# Designing a nanobody against NifZ

Our target is the nitrogen fixation protein NifZ from Pseudomonadota: MDIAQLQPGDMVFAAEDIISDGEVPGYPQGTLIAAAGTRGVLINTGHYEEYPDDEFYLVRFEKVSGDLGFPVGCWPDELRTEVTP

Here is our starting nanobody, numbered sequentially along the chain: QVQLVESGGGLVQPGGSLRLSCAASGFEIKYHRMNWVRQPPGKGLEWVSDISAVLGRTTYADSVEGRFTIIRDNDKKMVYLQMTSLKTEDTAVYYCARGARLGALGFGKNPLAYEGQGTQVTVSS

Predicted structure:
């Protein structure tokens, strides 16, 4: 499934380590939000009509505890729709 | 204070090459997706390229793919745009932009922030 076809509630996976840049509440700069392969839930999608190729994804990643973390914005190349073996 | 300073623009003939530089200060670029955007004369901003923070993945607008290369140097706090095979359509002011990873409250806002004054690229015979 193409990442652009996902809907809120769909499962996604981190395609790489997701590191905070310090602009996400609850995650100090440099904090590992999700290691590559971490499962998450798509919360919302967005884009500006002036920049149709700039889709953005709001995701809650599973923590080690099993609970979902805070919502974080992700770029398309940071997410994948398939678990990597 | 966060600043981005672009340089390296100039007048060049079609088919020529230029390398643009973006010097960052006031933050560590290694945590941020970094971007080039441009504004052609009398038009709005057009995204050109970006490079991801962790794996250094690069993406390009269709109009520049194969001709432009974005490069980051985290230690020197520099981002570059190597441009080749320049066309008159590439004439624009080029800006470096810092991407921001936003949370729920910021979602829907433009994630590109802290554009500098830009550097003019003119491709003309």
């Amino acid at each position: 499934m193409d990442i652009a076809q996902l809907q809120p509630g769909d499962m996604v996976f981190a395609a790489e380590d997701i590191i905070s840049d310090g602009e996400v509440p609850g995650y100090p700069q440099g904090t590992l939000i999700a290691a590559a392969g971490t499962r998450g839930v798509l919360i919302n999608t967005g884009h500006y009509e002036e920049y149709p190729d700039d889709e953005f994804y709001l995701v809650r990643f599973e923590k080690v505890s099993g609970d979902l973390g805070f919502p974080v914005g992700c770029w398309p190349d940071e997410l994948r729709t398939e678990v990597t073996p | 204070q966060v600043q981005l300073v672009e340089s390296g623009g100039g007048l060049v003939q079609p088919g020529g090459s230029l390398r643009l530089s973006c010097a960052a200060s006031g933050f560590e670029i290694k945590y941020h997706r970094m971007n080039w955007v441009r504004q052609p004369p009398g038009k709005g901003l057009e995204w050109v390229s970006d490079i991801s923070a962790v794996l250094g993945r690069t993406t390009y607008a269709d109009s520049v793919e194969g001709r432009f290369t974005i490069i980051r140097d985290n230690d020197k706090k520099m981002v570059y745009l190597q441009m080749t095979s320049l066309k008159t359509e590439d004439t624009a002011v080029y800006y470096c932009a810092r991407g921001a990873r936003l949370g729920a409250l910021g979602f829907g806002k433009n994630p590109l922030a802290y554009e500098g004054q830009g550097t003019q690229v003119t491709v003309s015979s």

All the structures and outcomes that follow are computed from predicted interfaces, not measured.

## K109E

We begin in the nanobody's CDR3 loop with K109E, which scores far below the starting design, our first baseline. K109 has no stable contact with NifZ, yet with glutamate the complex cannot be modelled reliably. Repulsion from the target's nearby E49, E50 and D54 may be the cause. We keep lysine.

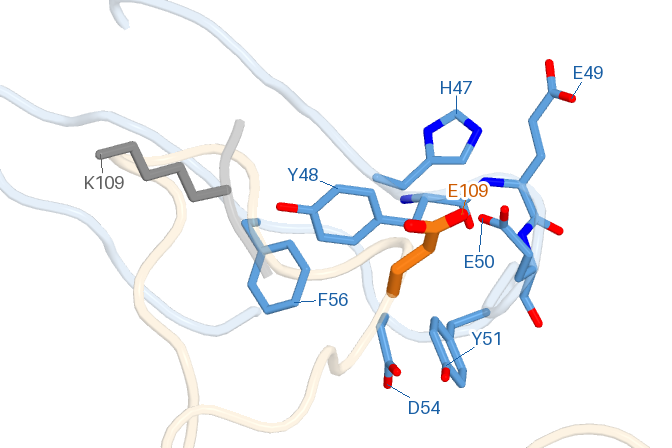
K109E laid onto the baseline pose near target E49, E50 and D54, with the old side chain gray, the new one orange and target residues blue. The close-ups each come from a single predicted structure, whose polar contacts are dashed; the description keeps to bonds found in a majority of the models.

## A104P

A104P, in the same loop, ranks far worse than the baseline. Alanine rests against target P71, while the proline design finds no convincing placement. Proline restricts the backbone, which may not suit this loop.

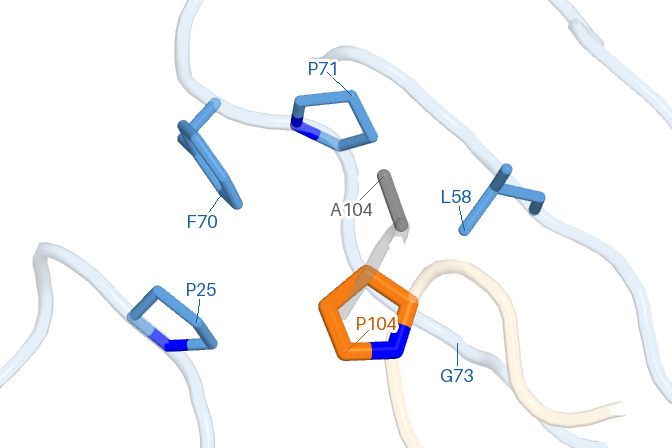
A104P beside target P25, L58, F70, P71 and G73.

## A100L

Near the start of CDR3, A100L is predicted to boost binding. Both side chains lie against target E23, so the contact changes are elsewhere. Nanobody H32 gains a hydrogen bond to target D21, and R101 gains a backbone hydrogen bond with target V24, although L45 leaves target Y51. The larger leucine may settle the loops against the surface. This design becomes our baseline.

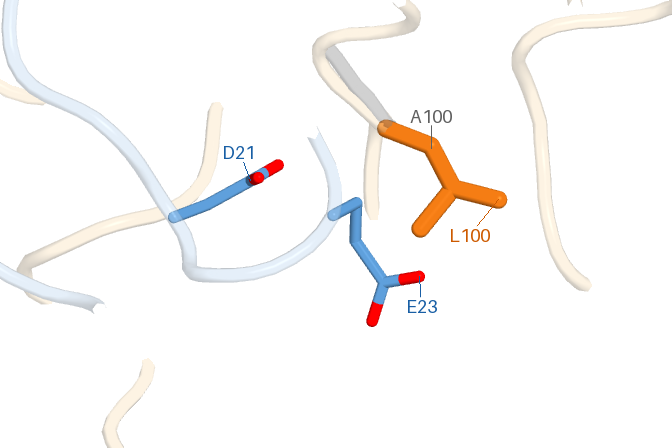
A100L with target D21 and E23.

## N110G

Further along CDR3, N110G scores below the baseline. Asparagine donates a hydrogen bond to target E50, whereas glycine only grazes target Y48. The bonds just gained to D21 and V24 also disappear, as does the contact between nanobody W47 and target Y51. We continue from the A100L design.

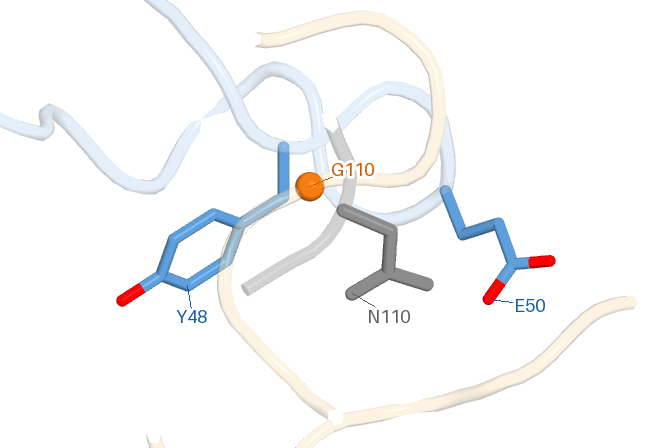
N110G near target Y48 and E50.

## R33Y

Turning to CDR1, R33Y is predicted to diminish binding sharply. Arginine lies against target W75 and forms a salt bridge with D77. With tyrosine, no reliable binding arrangement emerges. An aromatic ring could in principle pack on tryptophan, but it cannot supply the positive charge this spot appears to need.

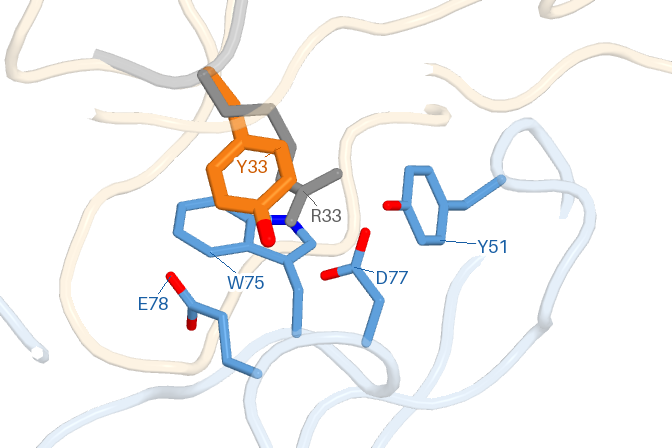
R33Y laid onto the baseline pose, with target Y51, W75, D77 and E78.

## Y31S

Also in CDR1, Y31S ranks worse. Tyrosine spreads across target I19, D21, Q29 and G30, while little serine reaches only D21. The hydrogen bonds from H32 to target D21 and from R101 to target V24 are lost too. The ring's breadth seems useful, and we retain it.

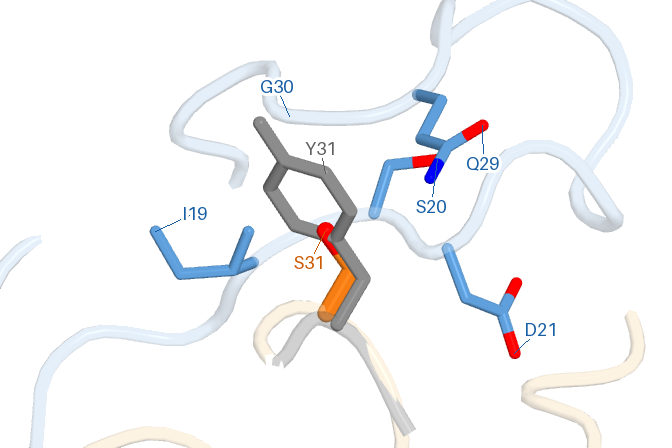
Y31S against target I19, S20, D21, Q29 and G30.

## G99I

At the base of CDR3, G99I scores below the baseline. Glycine just brushes target D21 and W75, and isoleucine packs properly on W75. But nanobody R101, while gaining contact with target V72, loses its backbone bond with V24. Added bulk may shift the loop at a cost that outweighs the extra packing.

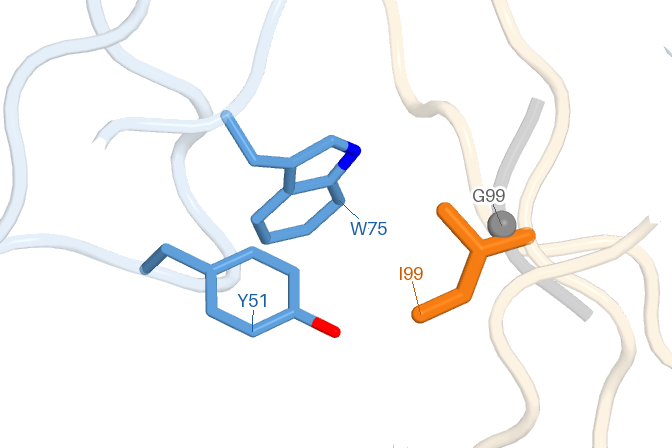
G99I with target Y51 and W75.

## H32R

H32R, back in CDR1, ranks about level with the baseline. Histidine touches target D21 and hydrogen-bonds to it. Arginine keeps the packing, bonds to that residue's backbone and adds salt bridges to D21 and E23, while nanobody R101 loses its bond with target V24. The gains and losses may cancel, and histidine stays.

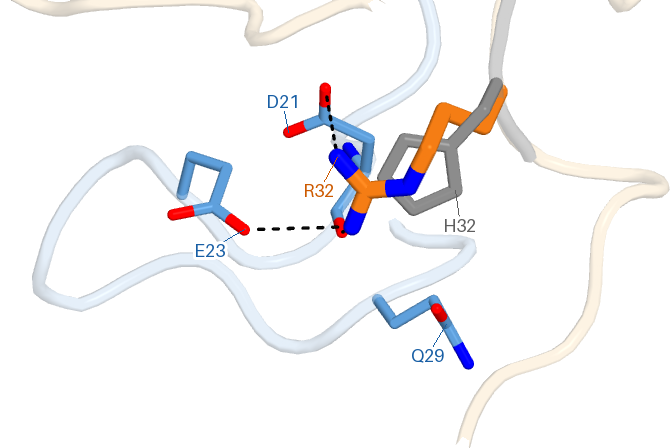
H32R beside target D21, E23 and Q29.

## A104P with L100 in place

On the baseline carrying L100, A104P is predicted to diminish binding. This time proline touches target F70 as well as alanine's partner, P71. However, the H32 bond to target D21 and the R101 bond to target V24 disappear. Both proline designs are consistent with a loop that tolerates this backbone constraint poorly.

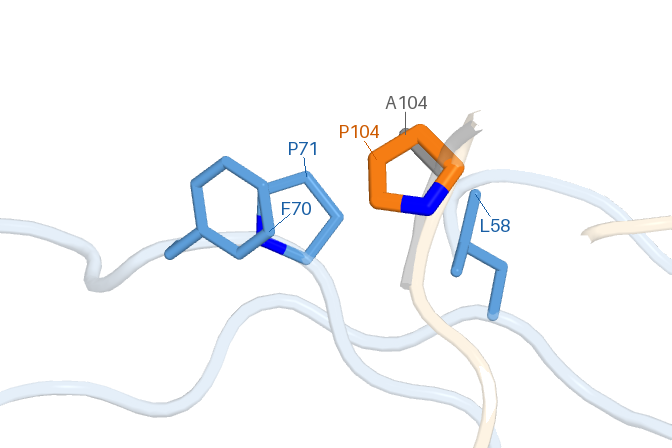
A104P near target L58, F70 and P71.

## R101N

Next in CDR3 comes R101N, which ranks far worse. Consider what arginine does on the target: it packs against I18 and W75, hydrogen-bonds to the backbones of I19 and G73, and pairs with the charge of E78. Its own backbone bonds to D21 and V24. Short, neutral asparagine probably cannot span this network, and the design has no dependable pose.

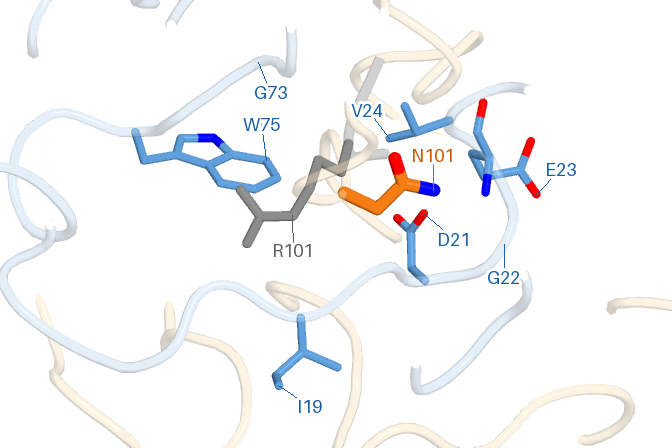
R101N laid onto the baseline pose among target I19, D21, V24, G73 and W75.

## L105E

L105E, in the middle of CDR3, scores above the baseline. Neither leucine nor glutamate holds a lasting contact with NifZ, though nanobody L112 now packs against target E50. The contacts at position 105 do not explain the gain. We carry L105E forward alongside A100L.

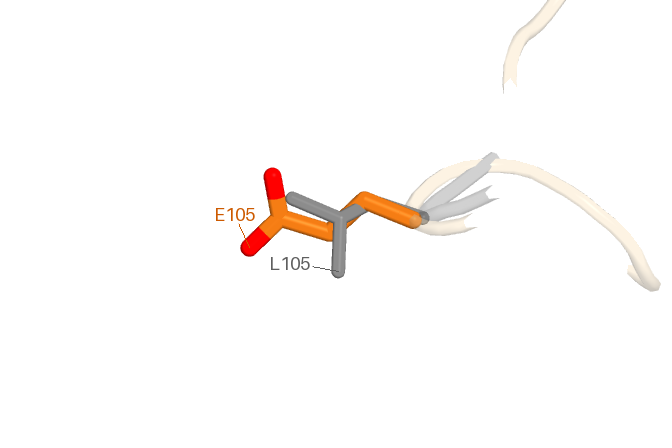
L105E, with no target residue close enough to be drawn.

## R101T

R101T scores far below this new baseline. Arginine again links the target's I19 and G73 backbones with E78, and with threonine the nanobody cannot be placed with confidence. Like asparagine, threonine is polar but short and uncharged, which suggests that hydrogen-bonding ability alone is not enough here.

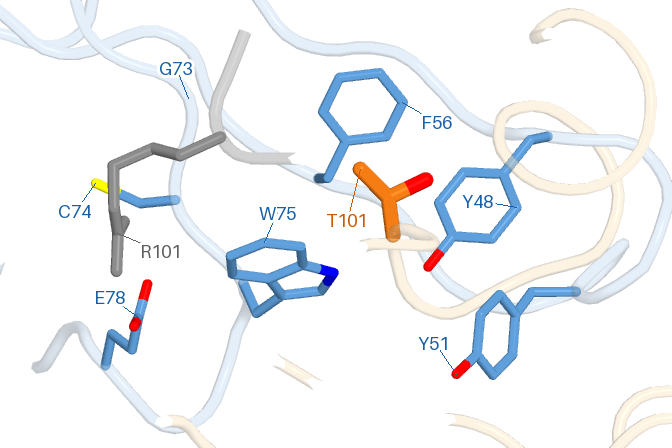
R101T laid onto the baseline pose, with target residues including G73, C74, W75 and E78.

## V54Y

Moving to CDR2, V54Y ranks worse. Valine sits against target I19, whereas tyrosine packs on D17 and hydrogen-bonds to it. Across the interface, nanobody W47, L112 and Y114 all lose contacts with target E50. The larger ring may tilt the nanobody, so that a local bond comes at a distant cost. Valine remains.

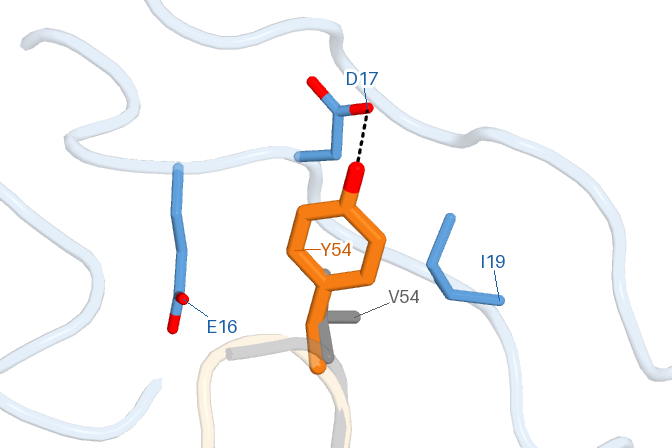
V54Y beside target E16, D17 and I19.

## N110G with E105 in place

With E105 now present, N110G is predicted to boost binding. As before, asparagine's bond to target E50 goes, and glycine only skims Y48. This time, however, nanobody R33 adds a salt bridge to target E78, and F107 gains a backbone bond to target Y48 and packing on G73. In exchange, R57 loses its bond to the target's A15 backbone, and R101 leaves target W75.

Notice that the same substitution has opposite outcomes on baselines differing only at position 105. Glycine's flexibility may pay off only when the rest of the loop can use it. We adopt this design as the baseline.

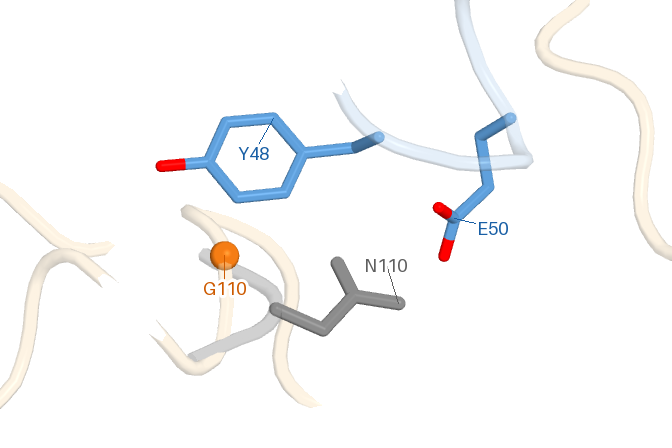
N110G in the design carrying E105, with target Y48 and E50.

## Y114H

At the end of CDR3, Y114H ranks far worse. Tyrosine packs against target E50 and hydrogen-bonds to it, while histidine scarcely reaches Y51. In the nanobody framework, L45 and W47 lose contacts with target E50, and V37 and L45 now touch Y51. R33 also loses its bridge to target E78, though Y31 regains target I19. Tyrosine's longer reach may hold this edge of the interface in register.

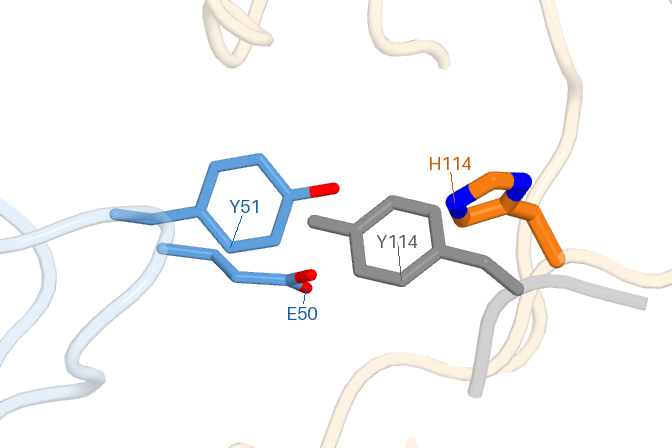
Y114H near target E50 and Y51.

## R57Y

R57Y, in CDR2, is predicted to diminish binding greatly. Arginine forms salt bridges with target E16 and D77, but tyrosine makes only glancing contact with E16. Nanobody R101 picks up target V72, which apparently does little to offset the missing charge. We keep arginine.

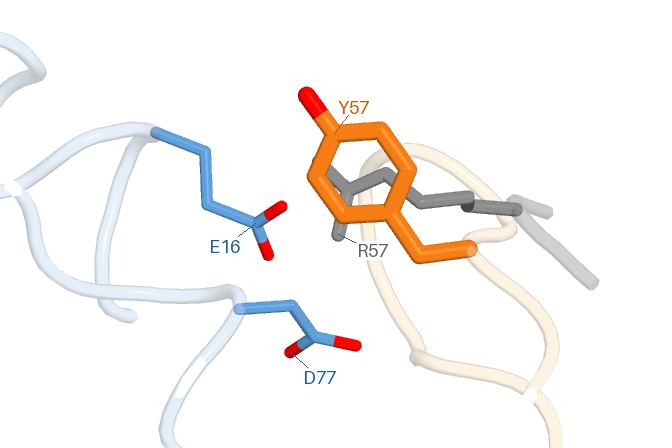
R57Y with target E16 and D77.

## Y31F

In CDR1, Y31F scores about the same as the baseline. Both rings rest on target D21, Q29 and G30. Taken with the serine design, this suggests that the ring matters and the hydroxyl adds little. The baseline keeps tyrosine.

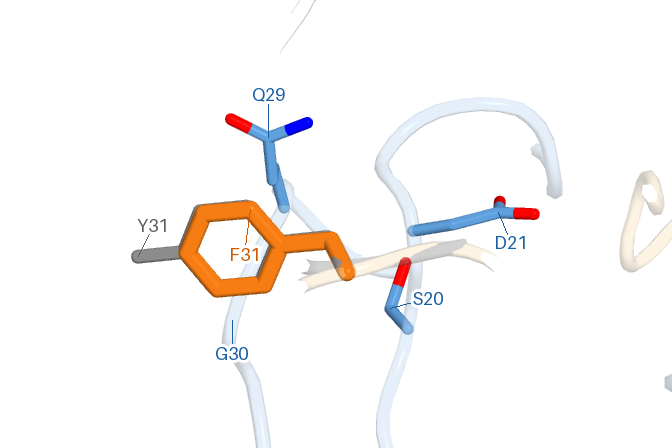
Y31F against target S20, D21, Q29 and G30.

## A100L, L105E and N110G together

Our best design carries these three substitutions, ranks far better than the start and has a confidently predicted interface.

Here is its sequence: QVQLVESGGGLVQPGGSLRLSCAASGFEIKYHRMNWVRQPPGKGLEWVSDISAVLGRTTYADSVEGRFTIIRDNDKKMVYLQMTSLKTEDTAVYYCARGLRLGAEGFGKGPLAYEGQGTQVTVSS

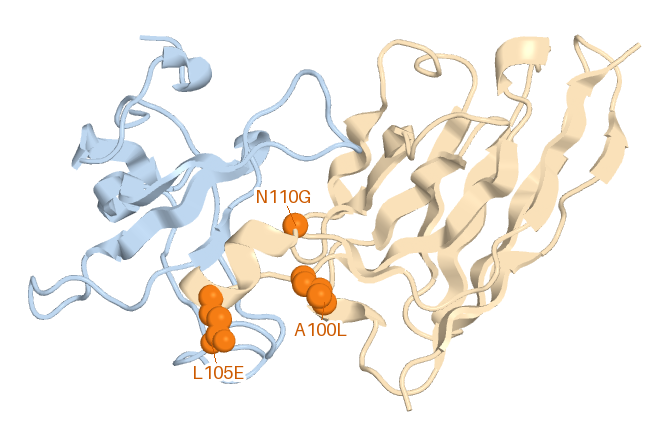
The whole final complex, with NifZ pale blue, the nanobody pale orange and the substitutions A100L, L105E and N110G as orange spheres.

So what does NifZ want from a binder? Above all, the predictions favor long, positive side chains facing its acidic residues: R33 at target D77 and E78, R57 at E16 and D77, and R101 at E78 and the nearby backbone. More positive charge is not automatically better, as H32R shows.

Around those arginines, they favor an aromatic ring at nanobody position 31, compact valine at 54 and leucine at 100. Tyrosine is preferred at 114, where it joins L45, W47 and L112 around target E50. Nanobody F107 covers a broad patch including target F56, Y57 and L58, although no design here varies it.

Within CDR3, the predictions favor glutamate at 105, and glycine at 110 once that glutamate is present. They disfavor bulk at 99, proline at 104, glutamate at 109 and the neutral replacements tried for the key arginines. And they favor keeping the whole interface intact over adding a local contact at the expense of others.